Scientist: Which surface does this 82-residue minibinder cover? Its target is a DUF167 domain-containing protein from a Desulfurococcaceae archaeon.

Target: MPLSELRESILRAIRKNLSETGEGVTLIVRVETGSNESYLTIEGDELVFKTRETSESKLNAVLVGFLSRELRIPSSRIDVVYGHRSHIKRLLVRDVGIEDLEGRLLRAIKLI

Starting binder: DSERAKEIAELIVKIFKNKSDEELAKIVERGAKALGVSPEFIFQIFEVAKDYEEDKEAFERILKYLGGRKDKLLELLKKEAQ

Structure prediction before any mutation:
């Protein structure tokens, strides 16, 4: 596979989960509980957060905290805006451009 | 450590400067096979390495996923940079 096609494939998969808004960028993440470790990855075209956490009531806080640390964005700028009781969540990341967030996600996801 | 991460990043930058896209794609595939990881992961290492001087922590974090295989990556990059 040409290198340019590999780059486009990865960035396209990330971008499919992002949408620009007037306040920043929304991010769609599917959560999987009870994993042996916590990390963000891509499965197909989905961003997937795998977490050791098993408590449904803690998932939103755990996800926001994880994203804040890994993306280096204050947690006060990250909110779950849809899917509070669902494993498929939409988050708003305020005051960031979509290309900037794309790059932060590329650095944060576990592709191994 | 930071010295090893810096050495790896410098080799990657050198490879990017001296190799065609076709050669780079083959290097990515060979690296993935040799290290037992996905080509996407090797590509990620290469992309983040280009910004090493601007964000050393991002690159060091990605290398951490390799664990002890960092030494094998360094050896492979030395061969590819020749």
């Amino acid at each position: 596979m040409p290198l340019s096609e590999l780059r486009e494939s990865i960035l396209r998969a990330i971008r499919k989960n992002l949408s620009e808004t007037g306040e920043g960028v929304t991010l769609i993440v599917r959560v999987e509980t009870g994993s042996n470790e916590s990390y963000l990855t891509i499965e197909g075209d989905e961003l997937v957060f795998k977490t050791r956490e098993t408590s449904e009531s803690k998932l939103n806080a755990v996800l926001v905290g994880f994203l804040s640390r890994e993306l280096r964005i204050p947690s006060s700028r990250i909110d779950v805006v849809y899917g509070h009781r669902s494993h498929i969540k939409r988050l708003l990341v305020r005051d960031v451009g979509i290309e900037d967030l794309e790059g932060r996600l590329l650095r944060a996801i576990k592709l191994i | 450590d930071s010295e090893r991460a810096k050495e790896i990043a410098e080799l990657i930058v050198k490879i990017f400067k001296n190799k065609s896209d076709e050669e780079l794609a083959k290097i990515v595939e060979r690296g993935a096979k040799a290290l037992g990881v996905s080509p996407e992961f090797i590509f990620q290492i290469f992309e983040v390495a280009k910004d090493y001087e601007e964000d050393k922590e991002a690159f060091e974090r990605i290398l951490k996923y390799l664990g002890g295989r960092k030494d094998k990556l360094l050896e492979l990059l030395k061969k590819e940079a020749q």

Colleague: It covers the target's N-terminal stretch, including hydrophobic L3, L6 and I10, and its C-terminal end from L106 to I112, with charged E70 and R72 alongside. All structures and binding effects here are computed predictions, and none is measured.

Scientist: Binder D51, on helix 3, forms a salt bridge with target R107. If D51E were the only difference, would binding remain the same?

Colleague: Yes, predicted binding is about the same, so the starting design remains the incumbent, our best so far. Glutamate keeps the bridge, which apparently tolerates a longer acid.

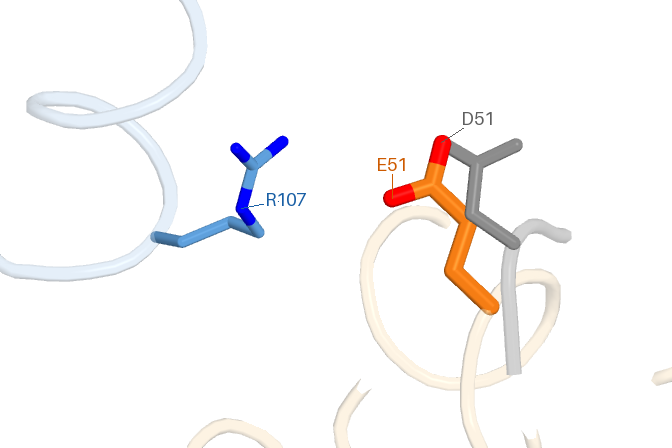
D51E beside target R107, with the old side chain gray, the new one orange and target residues blue. Dashes in these pictures mark polar contacts in a single prediction; the discussion ignores those that don't recur across predictions.

Scientist: On binder helix 2, D21 grazes target L3 and A25 rests against target P2. Had the binder carried D21M and A25V, would it hold more firmly?

Colleague: No, far less firmly in the prediction, and both swaps are dropped. The mutant has no reliable placement. Added bulk may crowd the target's N-terminus, but neither swap can be blamed alone.

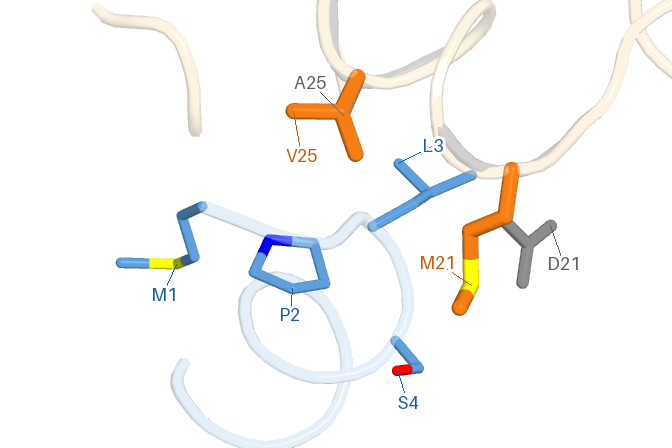
D21M and A25V laid onto the earlier pose, beside target M1, P2, L3 and S4.

Scientist: Binder F16, on helix 1, just reaches target L3. If we introduce F16L, should we expect improvement?

Colleague: No, expect no meaningful change, and the incumbent stays. Leucine makes no consistent target contact, suggesting that the original touch contributes little.

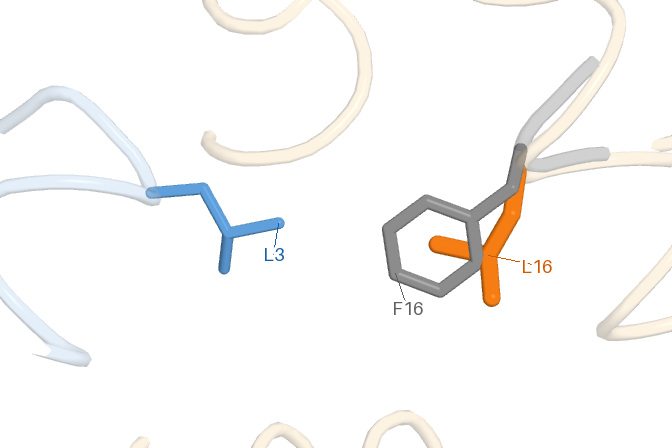
F16L near target L3.

Scientist: Binder E40 lies against target L6 and I10, and binder Y65 against target K110. Binder Q44 touches target L111 and hydrogen-bonds to the backbone of L106 and I109. What are E40M, Q44L and Y65E likely to do?

Colleague: Likely diminish predicted binding, so none is kept. No dependable pose emerges. Leucine cannot make glutamine's side-chain hydrogen bonds, a plausible cost, though the other swaps could contribute.

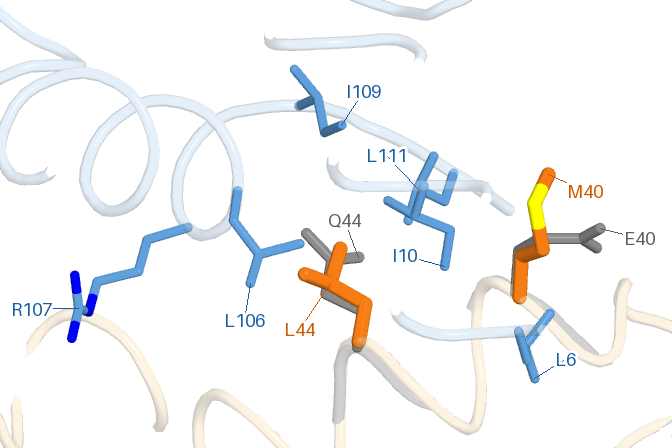
E40M and Q44L laid onto the earlier pose, with target L6, I10, L106, I109 and L111.

Scientist: Binder E29, on helix 2, has no lasting target contact. With E29M as the only difference, would binding stay the same?

Colleague: No, it is predicted to increase, making this mutant the incumbent. Methionine brushes target M1, while binder D21 settles against target L3 and hydrogen-bonds to its backbone. The benefit may be indirect, through better seating of helix 2.

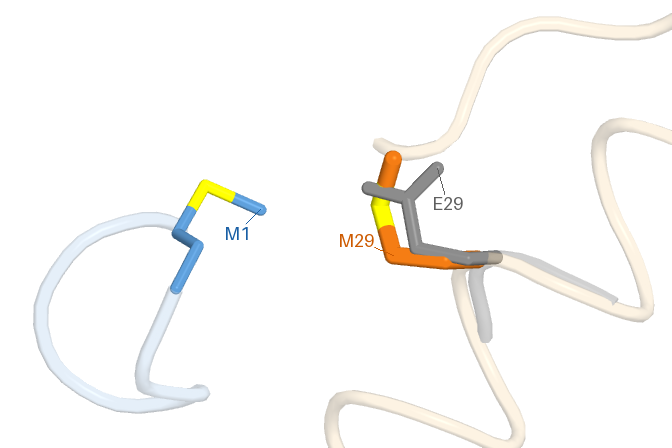
E29M near target M1.

Scientist: On binder helix 3, Q44 bonds to the target backbone and V48 leans on target R107. Would Q44R with V48L give a firmer hold?

Colleague: No, a far weaker one is predicted, and the incumbent stands. The mutant finds no convincing pose. Larger side chains may disrupt the fit around those backbone bonds, but their effects cannot be separated.

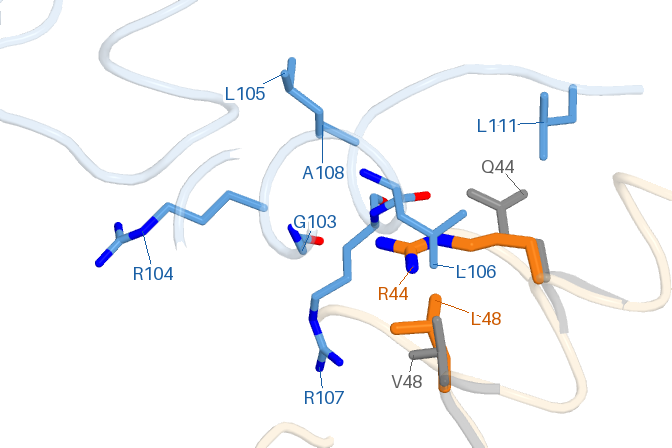
Q44R and V48L laid onto the earlier pose, near target L106, R107 and L111.

Scientist: Binder F41, on helix 3, contacts target L111 and I112, and binder E57, on helix 4, pairs with target R72. Should we expect improvement from F41P with E57R?

Colleague: No, expect little change, and neither is kept. Proline retains both hydrophobic partners, while arginine only skims target R69 and E70. Proline may be tolerated because it sits near the helix's start, where its missing backbone hydrogen matters less.

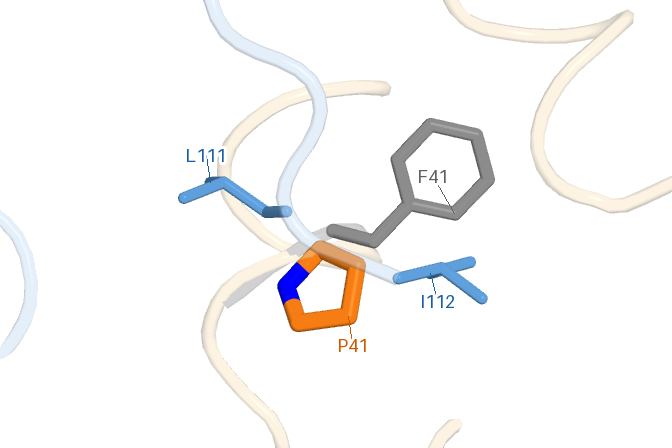
F41P beside target L111 and I112.

Scientist: Binder A25 now meets target P2 and L3, and binder loop residue S38 hydrogen-bonds to the backbone of target L111. What are A25G and S38P likely to do?

Colleague: Likely enhance predicted binding greatly, and both join E29M in the incumbent. Glycine lightly touches target M1, P2 and L3, and proline rests on target I112. Binder D21 gains a backbone-to-backbone hydrogen bond with target L3. Glycine may let the N-terminus approach while proline stiffens the loop, but the credit belongs to the pair.

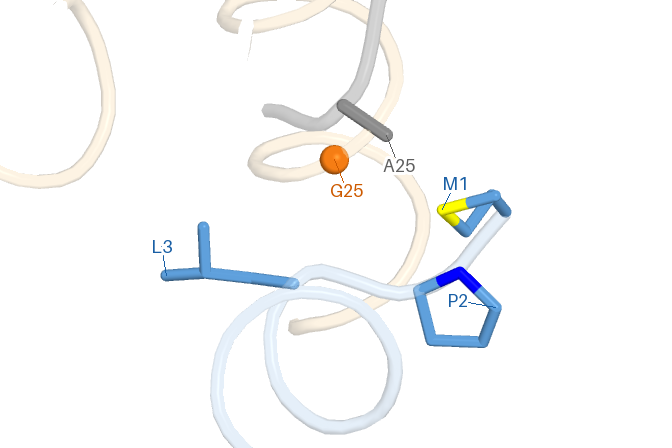
A25G beside target M1, P2 and L3.

Scientist: Binder L24, on helix 2, sits against target L3. If L24F were the only difference from the incumbent, would binding remain the same?

Colleague: No, it is predicted to fall sharply, so leucine stays. Phenylalanine still meets L3, but binder F16 loses its contact there and D21 loses its backbone-to-backbone bond. The ring probably displaces the target's N-terminus.

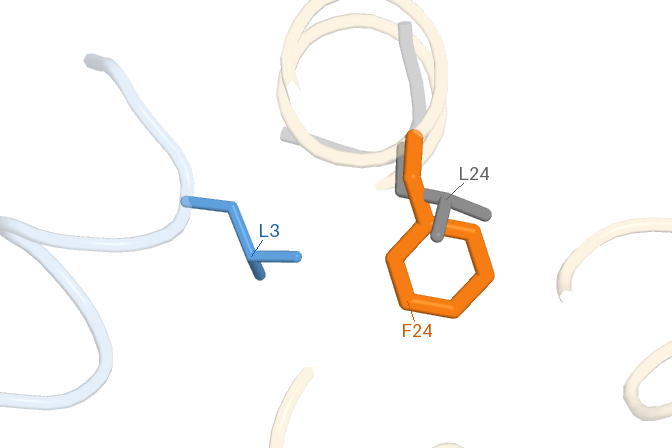
L24F beside target L3.

Scientist: Binder F41 still touches target L111 and I112. Had the binder carried F41M, would it hold more firmly?

Colleague: No, less firmly by prediction, and the swap is dropped. Methionine keeps I112 but misses L111, and binder V37 loses I112. Covering both target residues may be what counts, since the tolerated proline does so too.

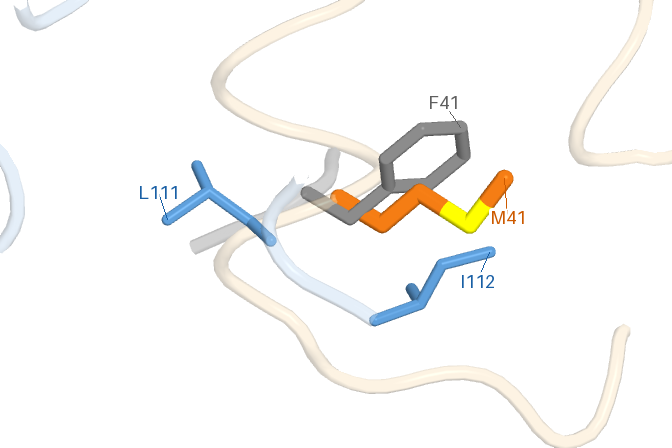
F41M beside target L111 and I112.

Scientist: Binder D21 nestles against target P2, L3 and S4, hydrogen-bonding to the backbone of L3 and S4 and to the S4 side chain. Should we expect D21Y to improve things?

Colleague: No, expect a steep decline, leaving the incumbent unchanged. Tyrosine touches L3 and S4, but of those bonds only the one to the S4 backbone survives. A short carboxylate probably suits the exposed backbone at the start of this target helix much better.

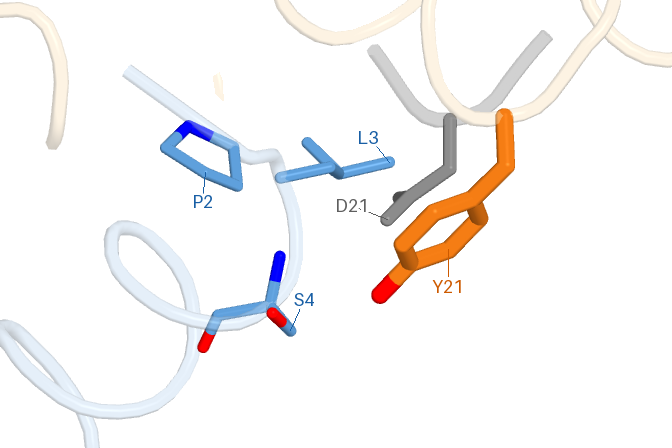
D21Y beside target P2, L3 and S4.

Scientist: In the incumbent, binder E57 only grazes target R72. What's E57R alone likely to do?

Colleague: Likely nothing to predicted binding, so glutamate stays. Arginine also grazes R72, perhaps too loosely for the reversed charge to matter.

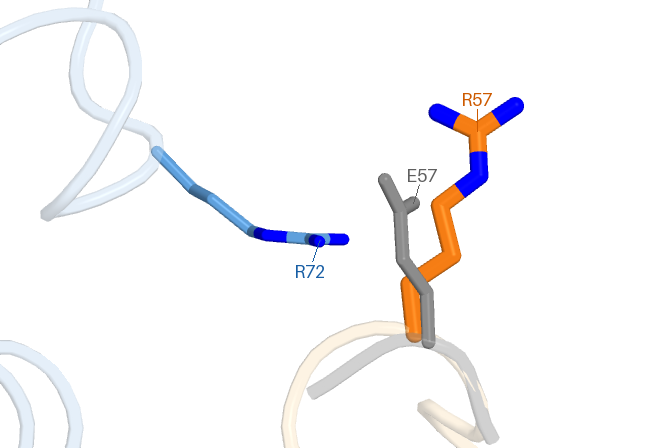
E57R near target R72.

Scientist: Binder F43, on helix 3, spans target L3, L6, R7, I10 and L106. With only F43V changed, would binding stay the same?

Colleague: No, it is predicted to increase, and V43 enters the incumbent. Valine retains L3, R7 and I10, while binder V28 and M29 reach target L6 and binder E47 meets target R7. A smaller hydrophobic residue seems to let its neighbours close in.

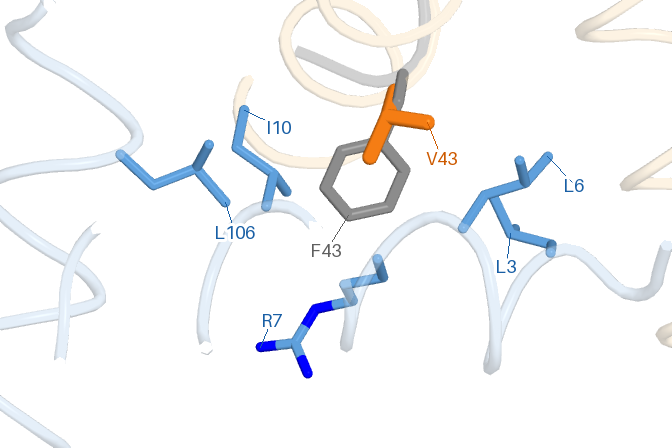
F43V among target L3, L6, R7, I10 and L106.

Scientist: Binder M29 now touches target L6, binder E40 target I10, and binder V43 target L3, R7 and I10. Would M29G, E40A and V43E together hold more firmly?

Colleague: No, far less firmly in the prediction, and all are discarded. Glycine loses contact, alanine keeps I10, and glutamate lies among L3, L6, R7 and I10. Burying a charge in that largely oily patch may be costly, though it isn't tested alone.

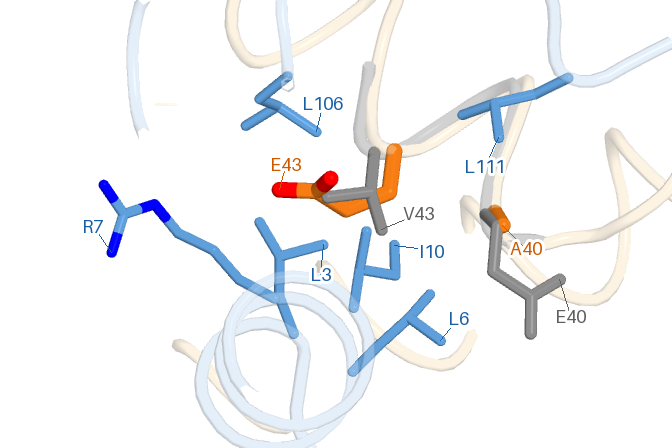
V43E and E40A with target L3, L6, R7, I10, L106 and L111.

Scientist: Binder F41 covers target L111 and I112. Binder E47 touches target L106 and forms a salt bridge with R7, while binder E57 now lacks a steady partner. Should we expect improvement from F41D, E47W and E57Q?

Colleague: No, expect a large decline, and the incumbent stays. Aspartate keeps only I112, tryptophan touches R7 and L106 without the bridge, and glutamine brushes target R72. Binder V37 and P38 both lose I112. Disturbed packing around the target's tail is one possible cause among these mixed changes.

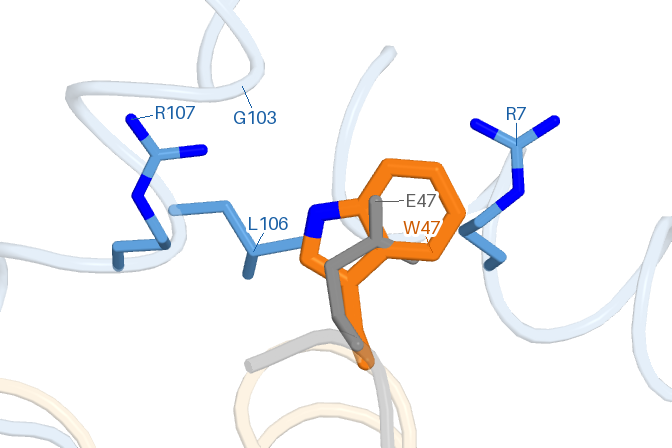
E47W beside target R7, G103, L106 and R107.

Scientist: Binder V43 still rests on target L3, R7 and I10. What's V43Q likely to do?

Colleague: Likely diminish predicted binding, so valine stays. Glutamine trades I10 for target L6, which binder V28 and M29 lose. A longer, polar side chain seems ill suited to this patch, consistent with the glutamate mutant.

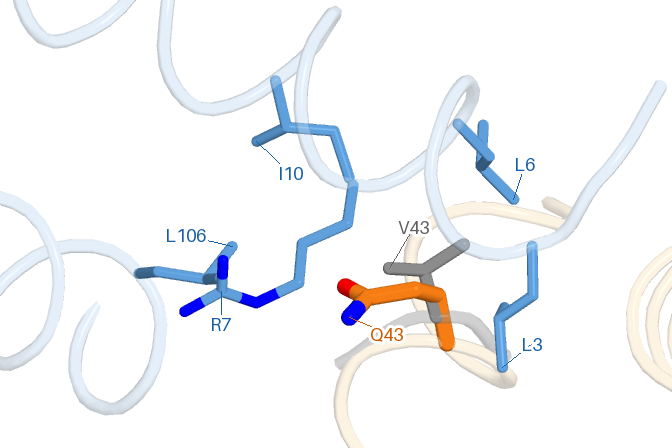
V43Q among target L3, L6, R7, I10 and L106.

Scientist: Binder Y65, on helix 4, lies against target K110 and I112. If Y65N were the only difference, would binding remain the same?

Colleague: Yes, about the same by prediction, and the swap isn't kept. Asparagine retains I112, which binder L66 also reaches. The aromatic ring appears dispensable.

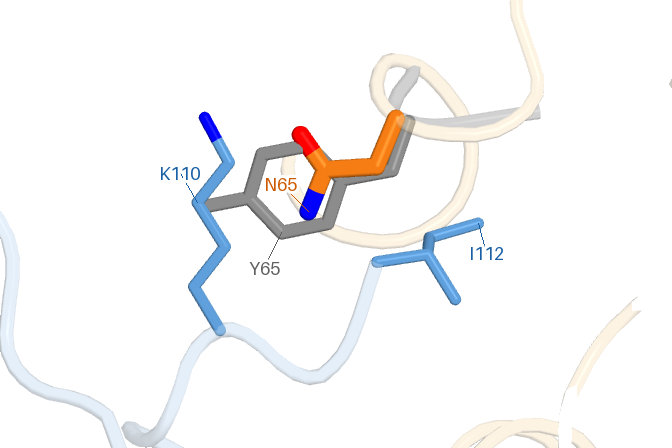
Y65N beside target K110 and I112.

Scientist: Binder D51 still pairs with target R107. Had this incumbent carried D51E, would it hold more firmly?

Colleague: No, the predicted hold is about as firm as before, so aspartate stays. The salt bridge again persists, suggesting that either acid serves.

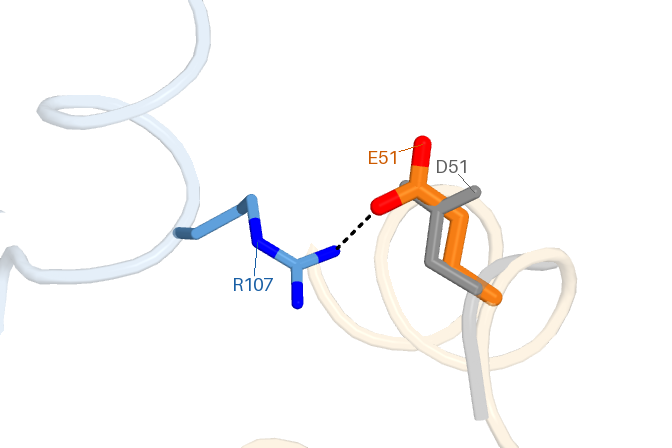
D51E beside target R107.

Scientist: Binder L24 touches target L3, binder E47 bridges to target R7 and touches L106, and binder Y65 meets target K110 and I112. If we introduce L24Q, E47I and Y65N, should we expect improvement?

Colleague: Yes, improvement is expected, and this mutant becomes the incumbent. Each new residue keeps those neighbours, though the R7 salt bridge goes, and binder V43 gains target L6. Isoleucine may suit L106 and the carbon chain of R7, while flexible glutamine may fit where a ring crowds. Y65N alone changes little, but no single swap can take the credit.

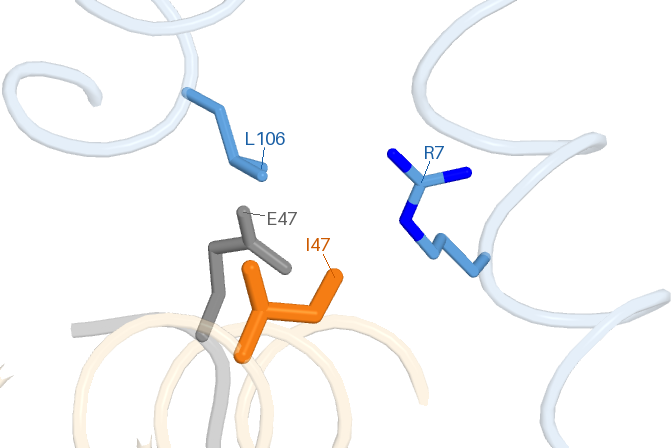
E47I beside target R7 and L106.

Scientist: Which design is best overall?

Colleague: That one, carrying L24Q, A25G, E29M, S38P, F43V, E47I and Y65N. It is predicted to bind far better than the start, and its interface is modelled with confidence.

Final binder: DSERAKEIAELIVKIFKNKSDEEQGKIVMRGAKALGVPPEFIVQIFIVAKDYEEDKEAFERILKNLGGRKDKLLELLKKEAQ

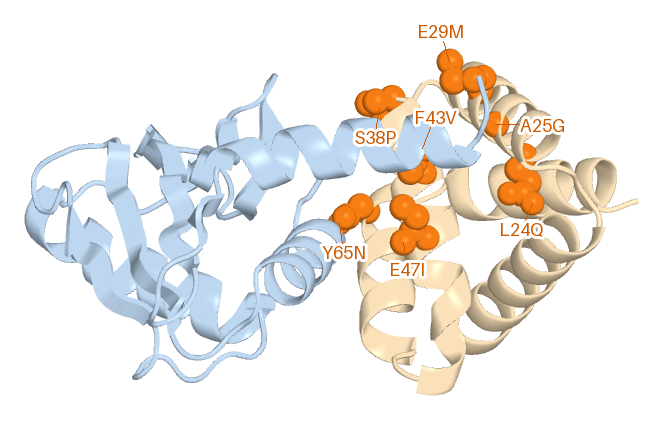
The whole final complex, with the target pale blue, the binder pale orange and side chains that differ from the start as orange spheres.

Scientist: What does this target want from a binder?

Colleague: The predictions favor a close fit at both ends of the target chain. At the N-terminus, that means aspartate at binder position 21, hydrogen-bonding to target L3 and S4. It also means methionine at binder 29 and compact, hydrophobic valine at 43, facing the patch around target L6. Binder G25 and P38 are favored as a pair, and Q24 and I47 as part of a combination.

At the C-terminus, the predictions favor a nonpolar residue at binder 41 that covers both target L111 and I112. Binder Q44 looks worth keeping for its bonds to the target backbone, although it is never changed alone. Either acid at binder 51 pairs with target R107, and binder positions 16, 57 and 65 each tolerate a substitution.

The predictions argue against aromatic bulk at binder 21 or 24, a long polar or charged side chain at 43, and swaps at 41 that give up target L111.